# Editing a nanobody against an actinomycete zinc finger protein

The target is a zinc finger protein from Actinomycetes, and the sequence used here may be just one domain of it.

Target sequence: MFLGREQVWWIVPAGQQIRHAITDHPGSRPAGDLVTALCSAGVKLPYETWPTSREPASRRITARCPVCETRVADRQEKVEGLTVSTWDS

The binder is a nanobody (VHH), a single antibody domain with three variable loops, CDR1 to CDR3. Numbering runs sequentially along each chain and follows no antibody scheme.

Starting nanobody: QVQLVESGGGSVQPGGSLRLSCVVSGYSEILIFKGWFRQVPGKGLEWVSGIIDEDGRPYYADSVKGRFTISQDNAKNTVYLQMNSLKPEDTAMYYCAAQLKSSSTPLAYFYWGKGTQVTVSS

The site on the target combines strand residues (H20, L34, S40, A41, G42, K44), loop residues (Q16, I18, C39, T62 to C65) and helical residues (P66, V67, T70, R71). At the start, the nanobody's CDR3 lies across the strands and loops, while CDR1, CDR2 and the framework meet the helical part.

All structures and effects on binding come from a computer model and its scoring of the interface, and none is measured. Each candidate is one edit to the running best, initially the starting nanobody, and is compared with it.

## Q99->R

Binder Q99, in CDR3, only grazes target H20, C39, A41 and C65. Replacing it with arginine is expected to hurt greatly, so the starting design stays. The model can no longer place the binder with confidence. A long, positively charged side chain is probably hard to accommodate in this largely uncharged patch.

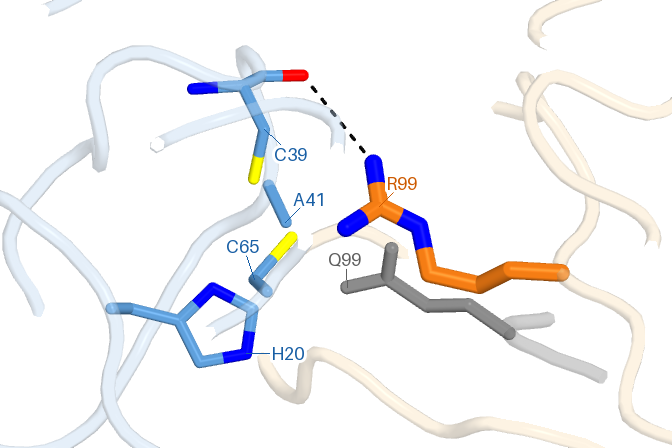
Q99->R near target H20, C39, A41 and C65, with the old side chain in gray, the new one in orange and target residues in blue. In every panel, a dashed line is a polar contact in that particular model; some don't hold up in repeat predictions, and the text doesn't count them.

## F110->Y

Binder F110, also in CDR3, rests against target I18, H20 and C65. Tyrosine adds a hydroxyl to its ring. The calculation strongly favors this candidate, which becomes the running best.

Y110 keeps those contacts and also reaches target P66. The hydroxyl may suit a partly polar edge of the site, although no hydrogen bond is identified for it.

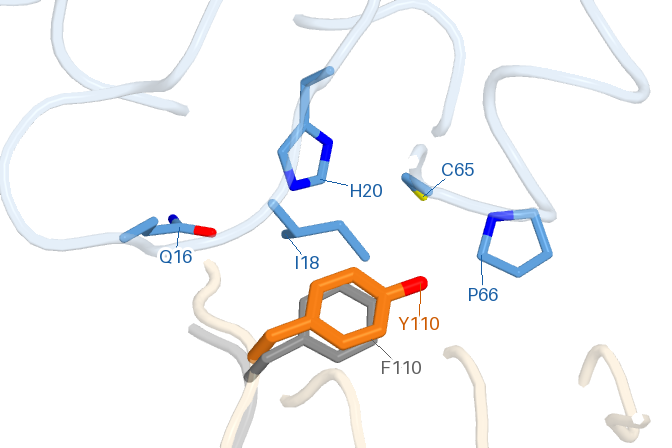
F110->Y with target Q16, I18, H20, C65 and P66.

## Q99->F

In the running best, binder Q99 lightly brushes target H20, C39, A41, C65 and V67. The candidate with phenylalanine here is superior by the score and is carried forward.

The ring makes firm contact with H20, C39, A41 and C65, though binder A108 loses its packing against A41. A hydrophobic group probably suits this patch better than a loosely held polar amide.

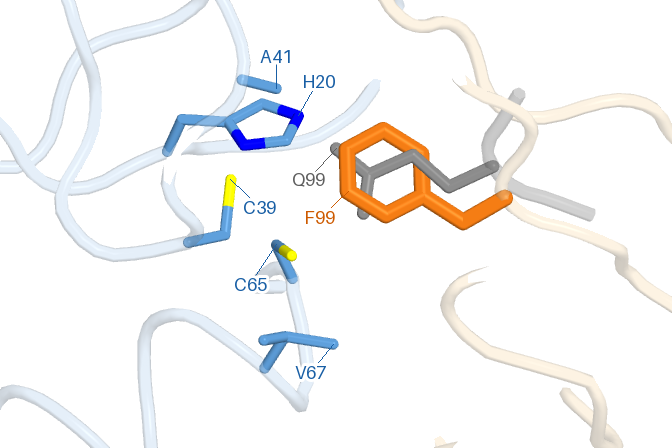
Q99->F with target H20, C39, A41, C65 and V67.

## F33->P

Binder F33, in CDR1, covers target P66 and V67. Proline in its place is heavily disfavored by the calculation, and no reliable binding arrangement emerges. The edit removes a broad hydrophobic face and constrains the backbone, and either could be responsible.

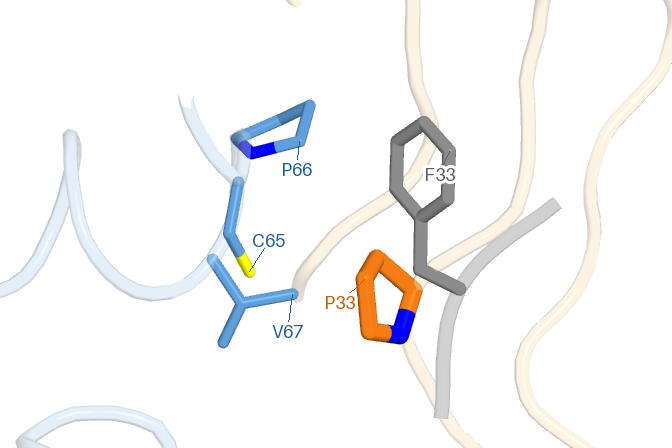
F33->P, with the variant laid onto the earlier design's pose beside target C65, P66 and V67.

## A108->F

Binder A108, in CDR3, hydrogen-bonds through its backbone to target Q16. Enlarging it to phenylalanine is expected to hurt badly.

F108 touches target A41, but the Q16 bond disappears. Binder P106 loses both its contact with target L34 and its backbone hydrogen bond to G42, and binder F33 loses V67. The ring seems too bulky for a loop lying this close to the target.

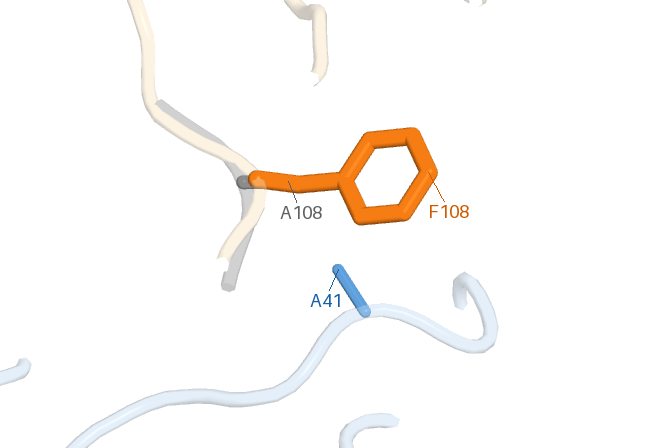
A108->F with target A41.

## Y110->F

Binder Y110 sits against target I18, H20 and C65. This edit restores the original phenylalanine, now alongside F99. By the score, the result is far inferior, and tyrosine stays.

F110 touches the same residues plus P66, so reaching P66 is unlikely to explain tyrosine's earlier advantage. The hydroxyl matters to the prediction with either Q or F at position 99, but the contacts do not show why.

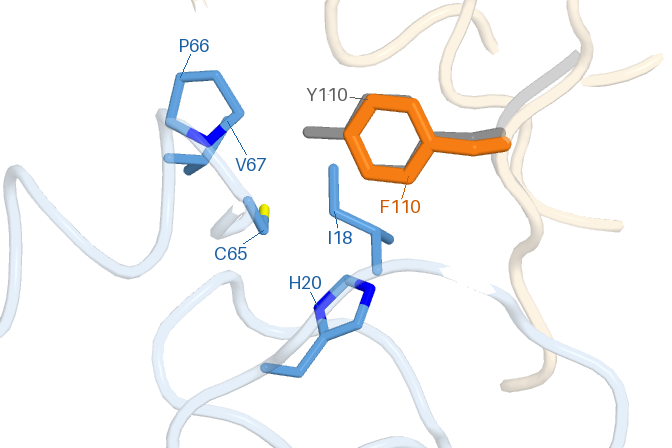
Y110->F with target I18, H20, C65, P66 and V67.

## P106->Y

Binder P106, in CDR3, leans on target L34 and forms a backbone-to-backbone hydrogen bond with G42. Tyrosine here leaves the score about level, and the running best keeps proline.

Y106 preserves the G42 bond but gives up L34, and binder F37 loses target A63. The backbone bond may matter more here than the side chain.

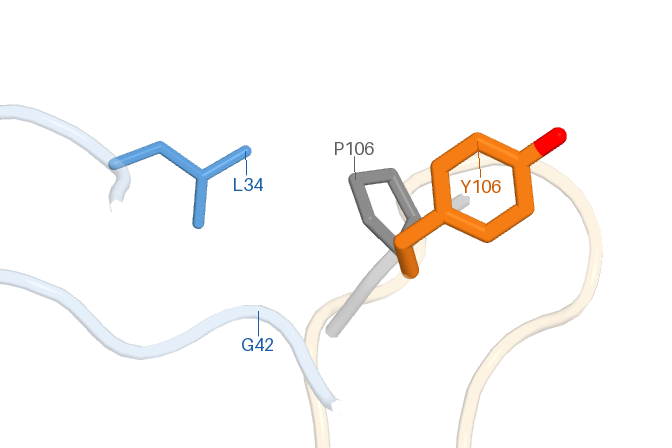
P106->Y with target L34 and G42.

## L107->I

Binder L107, in CDR3, spans target L34 and K44. Its isomer isoleucine is disfavored by the calculation.

I107 holds L34 but no longer meets K44. Isoleucine branches closer to the backbone, so it may lack the shape to reach both partners, despite being similarly hydrophobic.

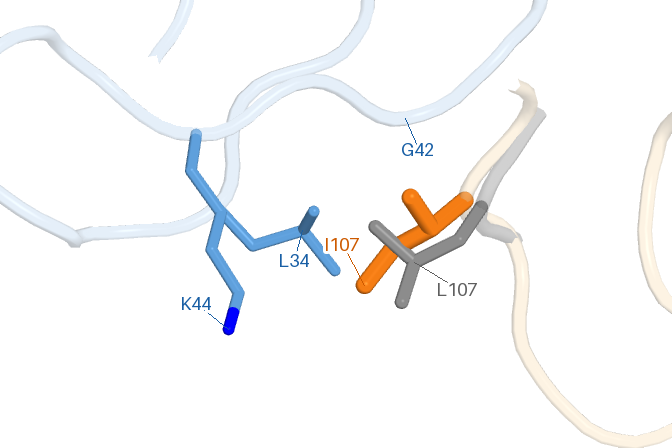
L107->I with target L34, G42 and K44.

## Y110->G

Glycine removes the whole side chain with which binder Y110 engages target I18, H20 and C65. This candidate is expected to hurt severely, and the model finds no convincing placement for it. Losing the ring probably leaves a gap in the interface, and glycine may also loosen CDR3.

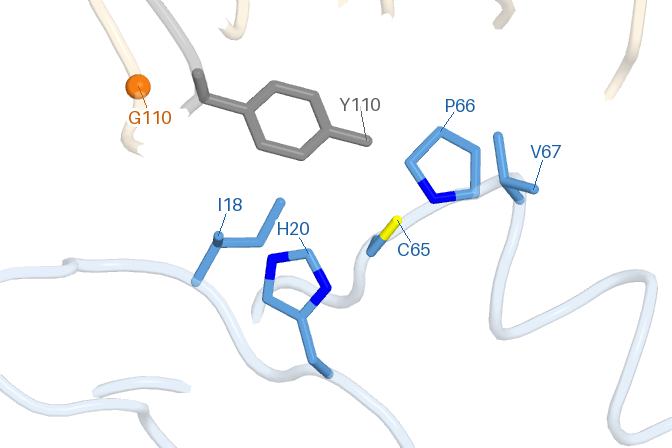
Y110->G with target I18, H20, C65, P66 and V67.

## L107->N

Binder L107, the bridge between target L34 and K44, becomes asparagine, which is similarly branched but polar. The candidate is inferior by the score.

N107 only skims L34 and G42, although binder A108 regains target A41. Both replacements at 107 lose K44, which suggests that leucine's hydrophobic reach across the two residues is what counts.

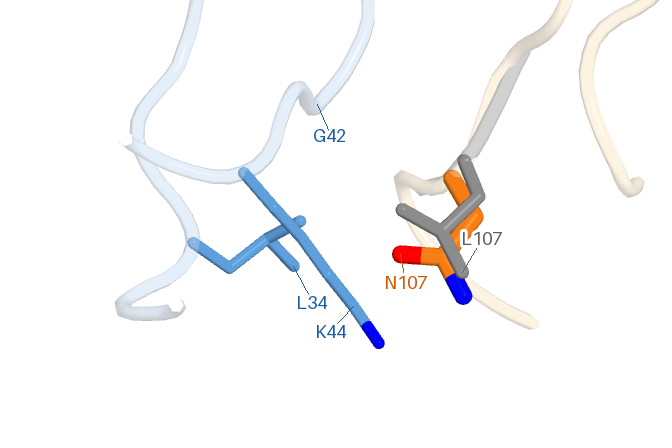
L107->N with target L34, G42 and K44.

## F99->L

Binder F99 presses against target H20, C39, A41 and C65. Leucine is smaller and still hydrophobic. The edit is expected to help, and this candidate becomes the running best.

L99 retains only H20. Binder A108 recovers target A41, while binder F37 loses target A63 and binder Y59 loses target T70. Leucine may keep the benefit of a nonpolar group while leaving room for A108. A design with fewer contacts can thus be the preferred one.

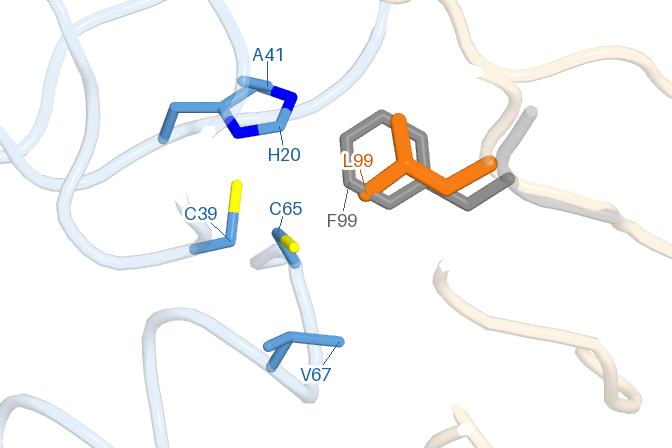
F99->L with target H20, C39, A41, C65 and V67.

## F33->W

Binder F33 lies over target P66 and V67, and tryptophan offers a larger aromatic surface there. The calculation disfavors it by a wide margin.

W33 touches the same pair, so the contacts do not explain the drop. The larger ring system may fit poorly between the target and the surrounding binder residues.

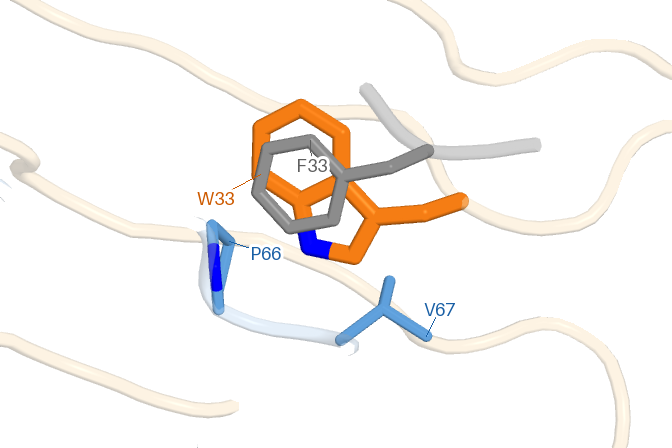
F33->W with target P66 and V67.

## E29->D

Binder E29, in CDR1, has no lasting contact with the target. Shortening it to aspartate makes essentially no difference to the score, and the edit is not kept. D29 likewise stays clear of the target and carries the same charge, which probably explains the indifference.

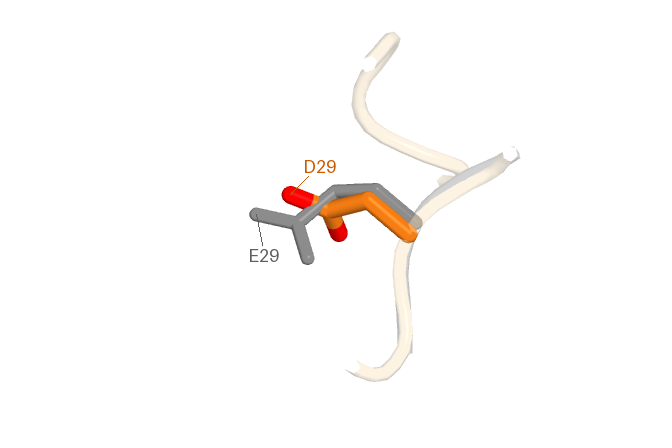
E29->D, with no target residue close enough to be drawn.

## D53->G

Binder D53, in CDR2, makes no consistent target contact, though its neighbor E54 forms a salt bridge with target R71. With glycine at 53, the calculation is about neutral, and the running best is unchanged.

G53 does not engage the target either, and the salt bridge is lost. That bridge may contribute little, or something unseen may offset its loss.

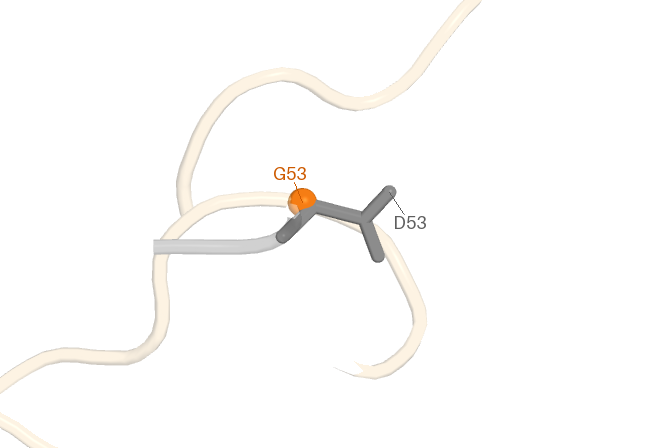
D53->G, with no target residue near enough to show.

## D53->S

The same binder aspartate, lacking any stable target partner, now becomes serine. This edit is expected to hurt.

S53 gains no partner, and no other contact changes. An effect on the shape of CDR2 is possible, but the contacts do not reveal why serine fares worse when glycine is tolerated.

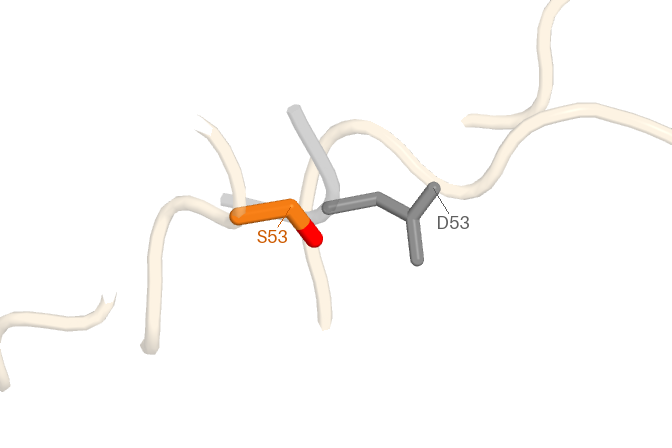
D53->S, with no target residue within drawing range.

## Y110->S

Binder Y110, whose ring meets target I18, H20 and C65, is swapped for serine, which has a hydroxyl but no ring. The score rates this candidate far inferior, and its position on the target is uncertain.

Together with the phenylalanine and glycine candidates, this suggests that the site needs both the ring and the hydroxyl at its tip.

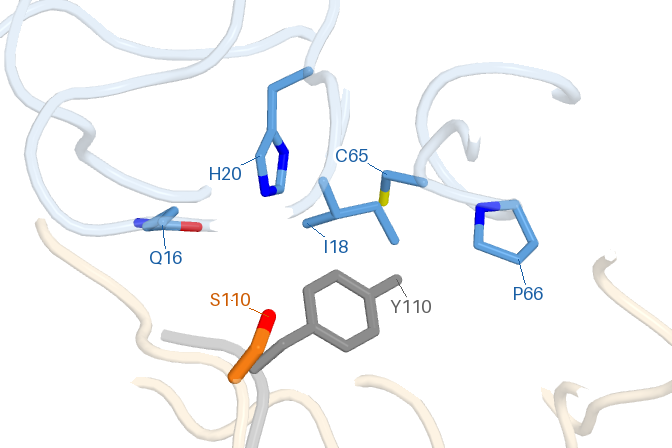
Y110->S, with the variant laid onto the earlier design's pose beside target Q16, I18, H20, C65 and P66.

## A108->V

Binder A108 now nestles against target A41, with backbone hydrogen bonds to Q16 and G42. A modest enlargement to valine is disfavored by the calculation.

The binder shifts. V108 touches S40 and A41 and keeps the G42 bond, but loses the one to Q16. Binder L99 gains target V67, while binder F37, L45 and P106 lose target P66, A63 and L34, respectively. As with phenylalanine, the likely problem is lack of room.

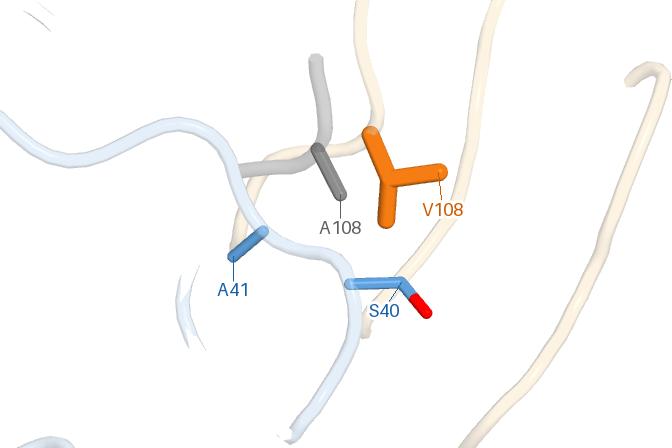
A108->V, with the old binder laid onto the new pose beside target S40 and A41.

## F33->I

Binder F33, the cover for target P66 and V67, becomes isoleucine, which is hydrophobic but not aromatic. The edit is expected to hurt a great deal.

I33 still meets both residues, but binder W112 loses target I18. Since proline, tryptophan and isoleucine all fare much worse, this position seems to need phenylalanine's particular size and flat shape.

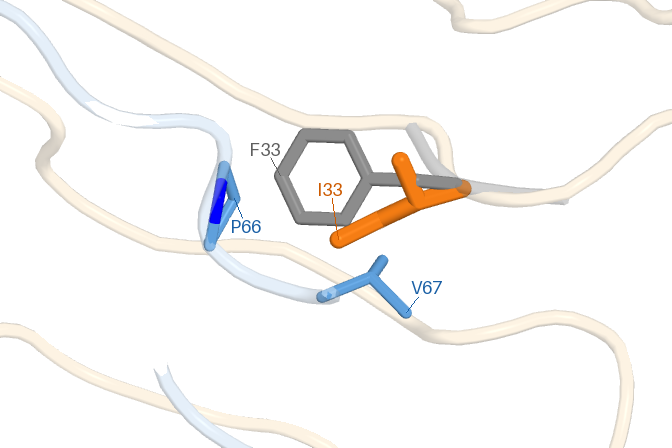
F33->I with target P66 and V67.

## K101->L

Binder K101, in CDR3, makes only glancing contact with target S40. Leucine here is inferior by the score.

L101 is just as marginal against S40, and the binder settles differently. Binder L99 gains target V67, L107 gains G42, and A108 forms a backbone bond with S40. However, binder L45 loses target A63, and P106 loses L34 and its G42 bond. Lysine may indirectly help CDR3 keep its alignment along the target strand.

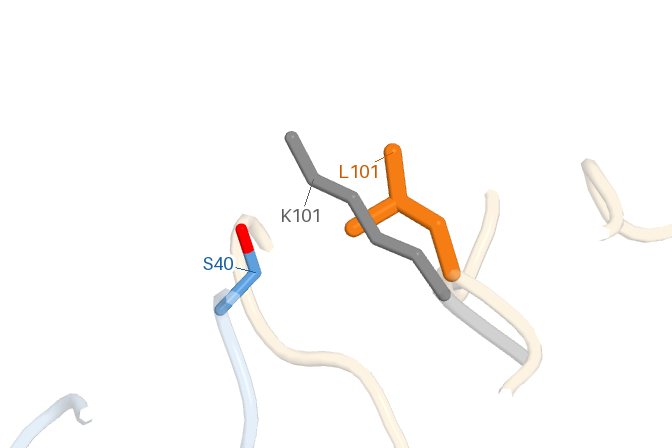
K101->L, with the old binder laid onto the new pose beside target S40.

## The best design

The best design carries F110->Y and Q99->L, the latter reached by way of phenylalanine. It is far superior to the start by the score, and its interface is predicted with confidence.

Final nanobody: QVQLVESGGGSVQPGGSLRLSCVVSGYSEILIFKGWFRQVPGKGLEWVSGIIDEDGRPYYADSVKGRFTISQDNAKNTVYLQMNSLKPEDTAMYYCAALLKSSSTPLAYYYWGKGTQVTVSS

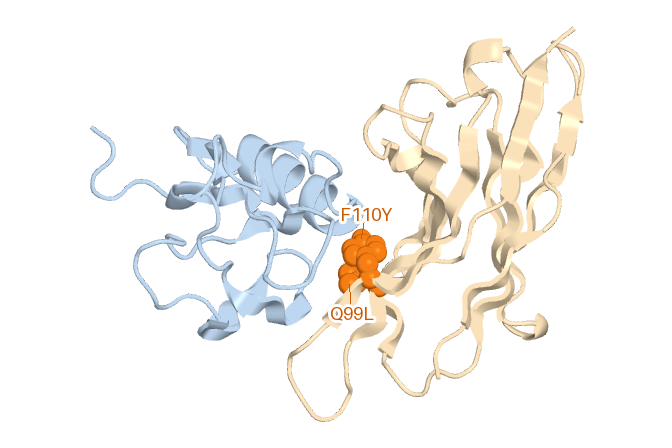
The whole final complex, with the target in pale blue, the binder in pale orange and the side chains that differ from the start as orange spheres.

## What this target wants from a binder

The predictions favor tyrosine at binder position 110, against target I18, H20 and C65, and phenylalanine at 33, over target P66 and V67. Even close relatives do much worse at both positions. At binder 99, beside target H20, they favor a medium-sized hydrophobic residue, with leucine ahead of phenylalanine and both ahead of glutamine.

Along CDR3, they favor leucine at 107 to span target L34 and K44, and a small alanine at 108, whose backbone bonds to target Q16 and G42. Position 106 also bonds to G42 and accepts proline or tyrosine. Binder F37, L45, W47, I52, Y109 and W112 add modelled packing, and E54 a salt bridge, but none is tested by an edit of its own.

The calculations argue against arginine at 99, extra bulk at 108 and removal of the ring at 33 or 110. They also disfavor leucine at 101 and serine at 53, so even positions with little or no target contact need care.